The target is a NimA-like, FMN-containing flavoprotein (nitroimidazole reductase family, pyridoxamine 5'-phosphate oxidase superfamily) from Microbacteriaceae: MFTNPAPSRTDDVVEVLTEEQCWNLLDRCELGRLAVVADGAPEIFPVNYVTDGPYVLFRTAPGTKLEKLAESPQVAFEVDEYDDTHAASVILKGVAHRLTVQSEIDAAEELALESWIPTLKYRWVRITATEVSGRRFPRGPEPERYRASRDDRDG

The starting binder is a 93-residue minibinder: MKKERRLNVYLVEFRGKPYVSMDFQNMDGDSEDSKALRSLLLPAAIEFYYRYAKNSGRSFQIFSLTEEDIERVLEGKNASIESLLSLFLSLLQ

Predicted structure:
């Protein structure tokens, strides 16, 4: 029994993304989720971010739980996007530290098109990426051709 | 007790190029000492990349300098590129 090799551009398999595809997705998204471990438990924070080479950068407000937890030797960062037919997600792992060097802070603000405002005492966090991985997969009903092939093969 | 200075130097390969960043802990990252450390350690980390890390299969390295290491670099005992490379190699043990 042979299945017809249908045009399967997007419809029937989970695709493992290349590193370049992962970074392209990271570069075009604006909202991500930071995961840290605090006292043996996971914590997740949504953040608006920018990328700069192998770095993910985001702001925190002083005194927040995020500010206190965003200095960590192990973090994970996730982004995703989707349309009617497919979804993709990227997980980045890395090391997070707060920027304390003024030239680095100034550079981060320039990437985000932020002007400094003396009354807004934001902290910048930089995640240095140590690895990225990603997947792209179909959404919605299984294609009829795919179901027929699957039914003929007991796996 | 007063916390000792530490400096983490991160070396990352990204799209075939080295990127170096530094995390200054318990020290002013904009001080003259920190500027001197950056001017010495940045080229050394880049040289380390091309000599040892490129094509190694490792895209990420951390070099954690202790207070003693910082003092040696600032006093000129580890100022040459070869001395700094030796320091980096010793930190990877």

Every structure and every verdict below comes from a model's prediction, not from an experiment.

The site on the target is mixed. Helices supply Glu19, Trp23, Asn24, Asp27 and Gln102. Strands supply Tyr55, Val95, His97, Arg126, Thr128, Ala129 and Thr130, and loops add Gly53, Pro54, Thr100 and Val101. So there are greasy patches, several acids and one notable base, Arg126.

The starting binder meets this mostly with its first two strands. On strand 1, Tyr10 packs on the target's Val95 and His97, Val12 on Pro54, and Phe14 on Trp23, Gly53 and Pro54. Arg15, just after, hydrogen-bonds to Asn24. On strand 2, Tyr19 packs on Pro54, Ser21 hydrogen-bonds to Tyr55, Asp23 packs on His97 but sits near the like-charged Glu71, and Phe24 packs on Val101. In the next loop, Asp30 packs on Val101 and its side chain hydrogen-bonds to the backbone of Gln102. Phe60, on strand 3, packs on Thr128 and Thr130.

Each step is compared with the working design, meaning the best one so far.

## Step 1: Phe14Met and Asp23Ser

Phe14 sits on strand 1 against the target's Trp23, Gly53 and Pro54. Asp23, on strand 2, packs on His97 with Glu71 close by. As a result of Phe14Met plus Asp23Ser, predicted affinity toward the target is lost, and the working design stays as it was. Met14 still packs on the same three residues, and Ser23 still packs on His97, now without the like-charge neighbor. One possible reason is that methionine lacks the aromatic ring that phenylalanine offers Trp23, but the pair isn't separated.

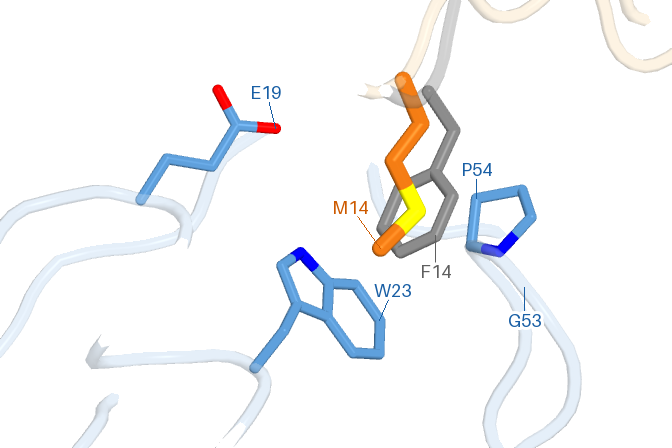
Close-up of Phe14Met, with the old side chain in gray, the new one in orange, and the target's Glu19, Trp23, Gly53 and Pro54 in blue. Here and below, any dashes link polar atoms that lie close in one sampled model; some don't hold up in repeat predictions, and the text doesn't count them.

## Step 2: Arg15Val and Gly29Phe

Arg15 hydrogen-bonds to the target's Asn24 from a loop. Gly29, in another loop, only grazes Val101. For Arg15Val with Gly29Phe, predicted binding is much lower, so neither replacement is kept. The model gives no trustworthy placement for this variant, which leaves no new contacts to read. Valine can't replace arginine's charge or its side-chain hydrogen bond, which may be part of the problem; how much the bulky Phe29 adds is unknown.

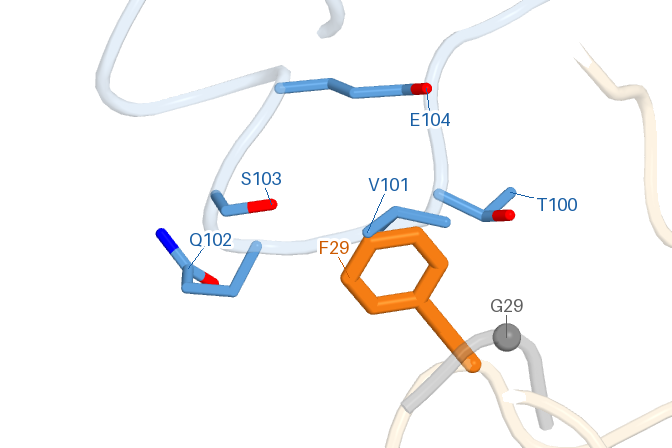
Close-up of Gly29Phe, the variant laid onto the earlier design's pose, with the target's Thr100, Val101, Gln102, Ser103 and Glu104.

## Step 3: Ser21Leu and Asp30Glu

Ser21, on strand 2, packs on the target's Tyr55 and hydrogen-bonds to it. Asp30, in a loop, packs on Val101 and bonds to the backbone of Gln102. Swapping in Ser21Leu and Asp30Glu is expected to leave a far weaker binder of the target, and the working design doesn't change. Again the complex isn't modelled reliably. Leucine's side chain can't hydrogen-bond to Tyr55, a likely cost. Glutamate keeps the charge of Asp30 but is longer, and its share of the loss can't be told.

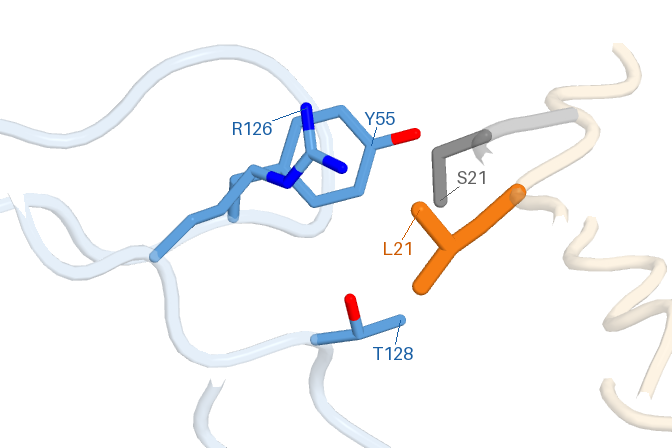
Close-up of Ser21Leu, with the target's Tyr55, Arg126 and Thr128.

## Step 4: Ser59Lys and Leu92Pro

Ser59 is in the loop before strand 3, and Leu92 is next to the binder's C-terminus. Neither has a steady contact with the target. Our calculations indicate that Ser59Lys with Leu92Pro favors complex formation with the target, so both replacements are carried forward. Lys59 now forms a salt bridge with the target's Glu19, while Pro92 still touches nothing steadily. The new pairing of opposite charges is the natural candidate for the gain, although the two replacements aren't tested apart.

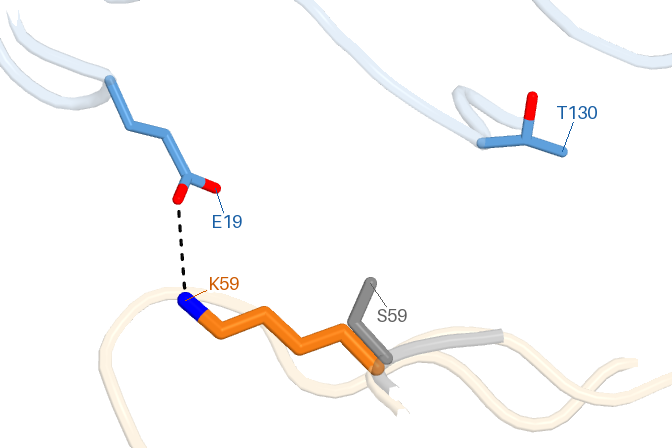
Close-up of Ser59Lys, with the target's Glu19 and Thr130.

## Step 5: Phe14Asp and Val20Tyr

Phe14 still packs on the target's Trp23, Gly53 and Pro54. Val20, on strand 2, makes only light contact with Tyr55. The Phe14Asp, Val20Tyr variant shows strongly reduced predicted binding to the target, and it is dropped. No dependable pose comes out of the model. An aspartate is charged where a greasy ring had been packing, which probably hurts; the effect of Tyr20 stays open.

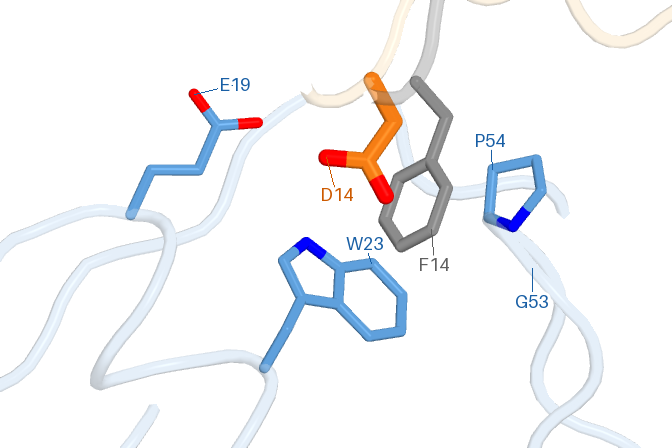
Close-up of Phe14Asp, the variant laid onto the earlier design's pose, with the target's Glu19, Trp23, Gly53 and Pro54.

## Step 6: Phe24Val and Lys59Arg

Phe24, on strand 2, packs on the target's Val101, and Lys59 holds its salt bridge with Glu19. My note on this one: with Phe24Val and Lys59Arg in place, the binder plausibly binds the target about the same, by prediction. The working design keeps Phe24 and Lys59. Val24 loses the packing on Val101 and only brushes His97 and Thr100, while Arg59 keeps the salt bridge. Both new residues preserve the basic character of the old ones, greasy at 24 and positive at 59, which may be why little changes.

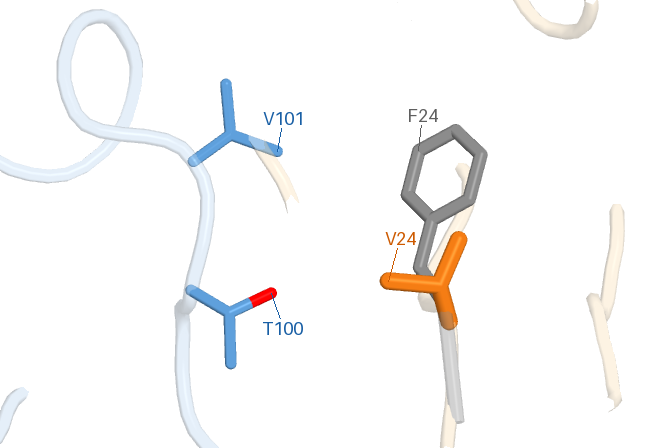
Close-up of Phe24Val, with the target's Thr100 and Val101.

## Step 7: Phe14Tyr and Arg15Lys

Phe14 has its usual contacts with Trp23, Gly53 and Pro54. In the current working design, Arg15 is modelled in a salt bridge with the target's Glu20. As a result of Phe14Tyr plus Arg15Lys, predicted affinity toward the target is lost, and the design goes back to Phe14 and Arg15. Tyr14 packs on the same three residues, but Lys15 has no steady contact. The missing salt bridge may explain the drop, even though lysine is also positive.

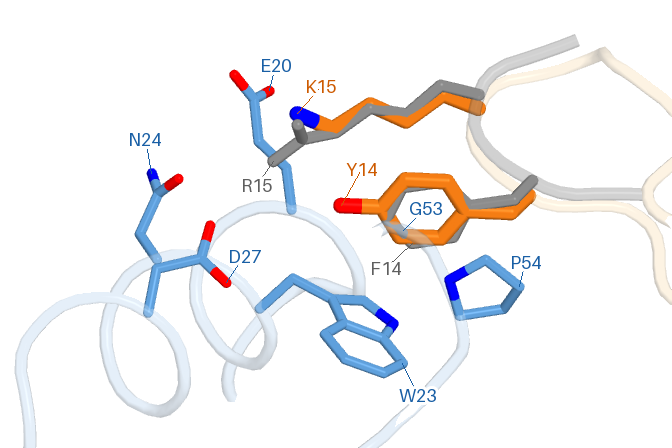
Close-up of Phe14Tyr and Arg15Lys, with the target's Glu20, Trp23, Asn24, Asp27, Gly53 and Pro54.

## Step 8: Tyr10Phe and Ser21Leu

Tyr10, on strand 1, packs on the target's Val95 and Thr128. Ser21 packs on Tyr55 and hydrogen-bonds to it. For Tyr10Phe with Ser21Leu, predicted binding to the target is far lower, and neither is adopted. The model can't place the variant with confidence. As in step 3, leucine removes a side-chain hydrogen bond to Tyr55, which fits the result without proving the cause.

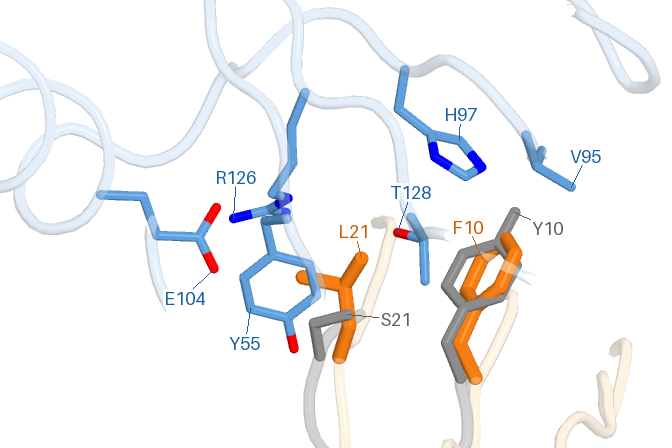
Close-up of Ser21Leu and Tyr10Phe, with the target's Tyr55, Val95, His97, Glu104, Arg126 and Thr128.

## Step 9: Tyr19Val and Ile62Ser

Tyr19, on strand 2, packs on the target's Pro54. Ile62, on strand 3, has no steady target contact. Swapping in Tyr19Val and Ile62Ser is predicted to leave the binder a stronger binder of the target, so both join the working design. Val19 packs on Pro54 and also Tyr55. Nearby, the backbone of Val20 gains a hydrogen bond to Tyr55, and Ser21 gains one to Arg126. Ser62 still touches nothing steadily. A smaller greasy residue seems to suit this patch, though Ile62Ser could contribute too.

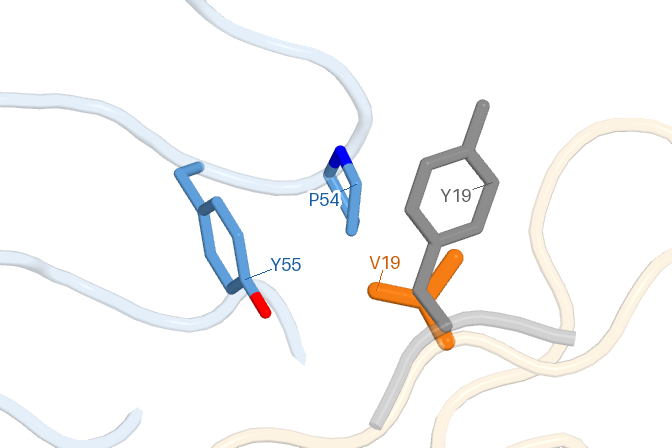
Close-up of Tyr19Val, with the target's Pro54 and Tyr55.

## Step 10: Arg15Val and Gly29Ala

In the new working design, Arg15 makes only light contact with the target's Asn24 and Asp27, and Gly29 lightly touches Thr100 and Val101. Our calculations indicate that Arg15Val with Gly29Ala strongly disfavors complex formation with the target, and the working design stands. There is no reliable pose to inspect. Arg15Val removes a positive charge near acidic Asp27, a plausible cost, but contacts this light don't account for so large a drop.

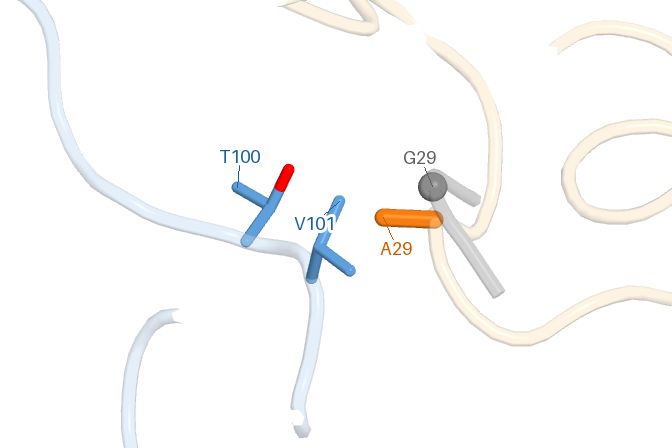
Close-up of Gly29Ala, with the target's Thr100 and Val101.

## Step 11: Val9Ile and Met22Leu

Val9, on strand 1, has no steady target contact. Met22, on strand 2, lightly touches His97 and Arg126. The Val9Ile, Met22Leu variant shows reduced predicted binding to the target, and neither replacement is kept. Ile9 still makes no steady contact, and Leu22 adds only a light touch on Glu104. Next door, though, the Val20 backbone bond to Tyr55 and the Ser21 bond to Arg126 both disappear. Those losses may matter, but the contacts don't show why such mild replacements would cause them.

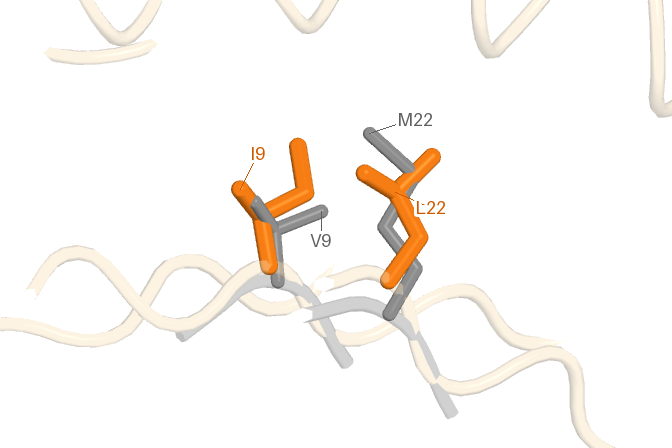
Close-up of Met22Leu and Val9Ile, where no target residue is close enough to be drawn.

## Step 12: Tyr10Phe and Phe24His

Tyr10 packs on the target's Val95, and Phe24 packs on Val101. My note: with Tyr10Phe and Phe24His in place, the binder plausibly binds the target worse, by prediction, and the working design keeps the original pair. Phe10 still packs on Val95. His24 makes only light contact with Thr100 and Val101, and the Val20 backbone bond to Tyr55 is lost. Histidine is more polar than phenylalanine and so probably a poorer partner for Val101, but Tyr10Phe may share the blame.

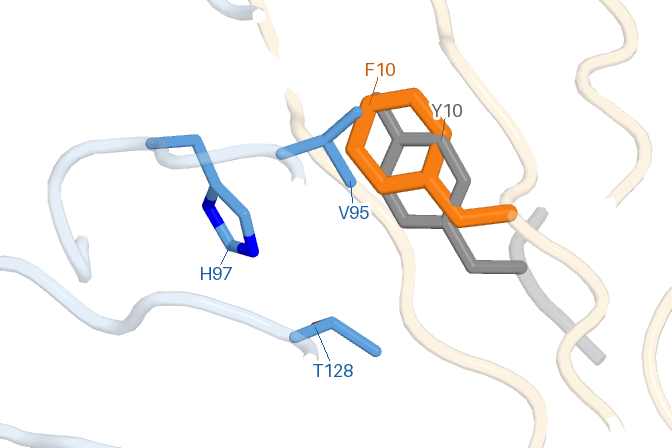
Close-up of Tyr10Phe, with the target's Val95, His97 and Thr128.

## Step 13: Phe14Tyr and Met22Phe

Phe14 packs on Trp23, Gly53 and Pro54, and Met22 lightly touches His97 and Arg126. As a result of Phe14Tyr plus Met22Phe, predicted affinity is neither gained nor lost to any clear degree, and the working design is unchanged. The binder does shift its pose. Tyr14 hydrogen-bonds to the target's Glu19 and Trp23 and packs on Glu19, Pro54, Ala129 and Thr130, while Phe22 only brushes His97. Tyr10 gains packing on Pro73 and His97, and Val12 gains Val95. In exchange, Val12 and Val19 leave Pro54, and the Val20 backbone bond goes. The gains and losses appear to offset each other.

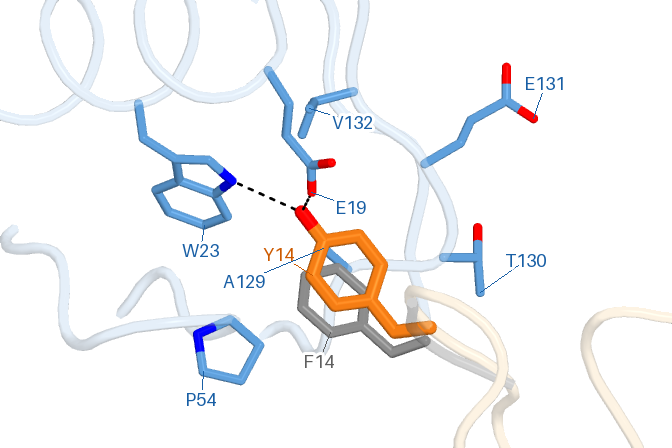
Close-up of Phe14Tyr, the old binder laid onto the new pose, with the target's Glu19, Trp23, Pro54, Ala129, Thr130, Glu131 and Val132.

## Step 14: Tyr10Phe and Ser21Asn

Tyr10 packs on the target's Val95. Ser21 packs on Tyr55 and hydrogen-bonds to Arg126. For Tyr10Phe with Ser21Asn, predicted binding to the target is far lower, so both are left behind. Phe10 packs on Val95 and His97. Asn21 packs on Tyr55 and Arg126 and hydrogen-bonds to Thr128 instead of Arg126. The Val20 backbone bond is lost, and Asp23 again sits near like-charged Glu71. Asparagine's larger side chain may fit less well, but these contacts don't fully explain so big a loss.

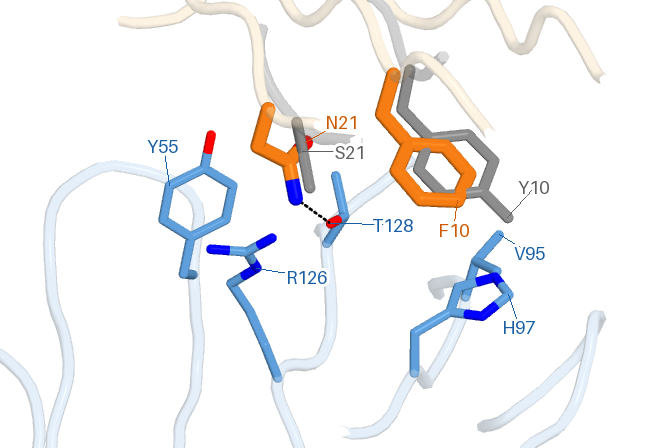
Close-up of Ser21Asn and Tyr10Phe, with the target's Tyr55, Val95, His97, Arg126 and Thr128.

## Step 15: Val12Pro and Met22Phe

Val12, on strand 1, packs on the target's Pro54 and Thr128. Met22 has its light contacts with His97 and Arg126. Swapping in Val12Pro and Met22Phe is expected to leave a far weaker binder of the target, and the working design holds. The model finds no pose worth trusting. Proline generally fits poorly within a strand, so it is the likelier culprit, especially as Met22Phe was also present in the roughly level step 13.

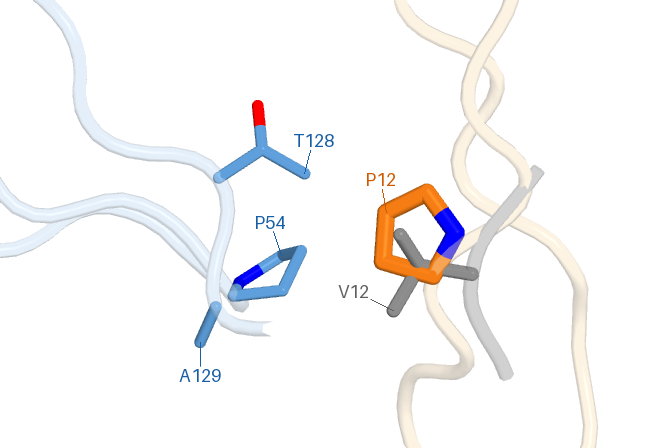
Close-up of Val12Pro, the variant laid onto the earlier design's pose, with the target's Pro54, Thr128 and Ala129.

## Step 16: Phe14Tyr and Asp30Gln

Phe14 packs on Trp23, Gly53 and Pro54. Asp30 packs on Val101, and its side chain bonds to the backbone of Gln102. Our calculations indicate that Phe14Tyr with Asp30Gln strongly disfavors complex formation with the target, and neither is retained. Tyr14 keeps the old packing. Gln30 packs on Val101 and Gln102 but loses the hydrogen bond. Arg15 regains Glu20 and Asn24, yet the Val20 and Ser21 hydrogen bonds and the Phe24 packing vanish. Losing aspartate's charge and its bond may contribute, though the pair can't be split.

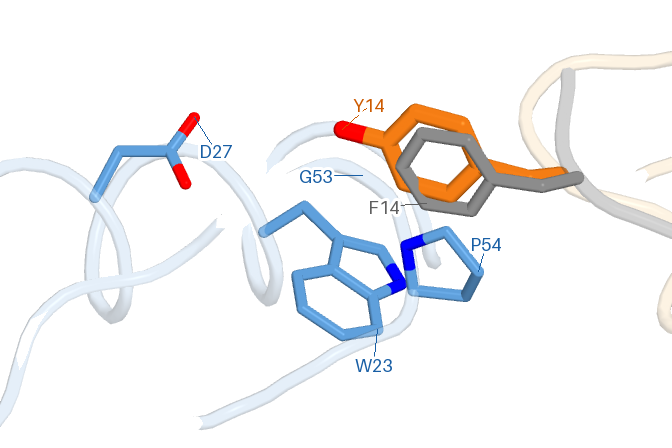
Close-up of Phe14Tyr, with the target's Trp23, Asp27, Gly53 and Pro54.

## Where the design ends up

The best design is the one from step 9, carrying Ser59Lys, Leu92Pro, Tyr19Val and Ile62Ser. It is predicted to bind far better than the starting binder, with a confidently modelled interface: MKKERRLNVYLVEFRGKPVVSMDFQNMDGDSEDSKALRSLLLPAAIEFYYRYAKNSGRKFQSFSLTEEDIERVLEGKNASIESLLSLFLSLPQ

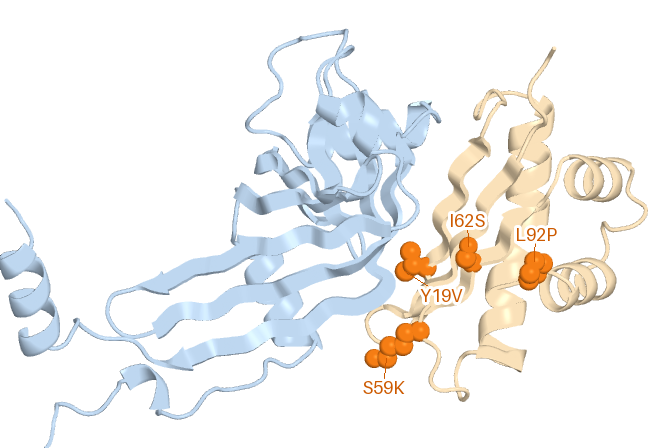
The whole final complex, with the target in pale blue, the binder in pale orange, and the side chains that differ from the start shown as orange spheres.

## What this target seems to want

Nearly every step changes two residues at once, so treat these as leanings of the predictions.

The predictions favor a greasy, aromatic residue at binder position 14, against Trp23, Gly53 and Pro54. Phe is never beaten there: Met and Asp come with losses, and Tyr ranges from level to much worse depending on its partner. Position 12 favors a strand-friendly greasy residue such as Val over Pro. Position 19 favors a compact one, with Val on Pro54 and Tyr55 preferred to Tyr. At position 24, Phe and Val look interchangeable, while His accompanies a loss.

Position 21 favors a small polar residue: Ser hydrogen-bonds to Tyr55 or Arg126, and both Leu and Asn accompany large losses. Tyr10 is best left alone, since all three steps with Phe there do worse, though always with a second replacement and without a clear contact to blame.

Charge matters at the edges. A positive residue at 59 suits Glu19, with Lys and Arg about equal. Arg at 15, close to Glu20, Asn24 and Asp27, is favored over Val and probably over Lys. Asp at 30 is favored over Glu and Gln, alongside its bond to the backbone of Gln102.

What to avoid, then, is a negative charge in the greasy pocket around Trp23 and Pro54, a proline in strand 1, and a bulkier residue in place of Ser21.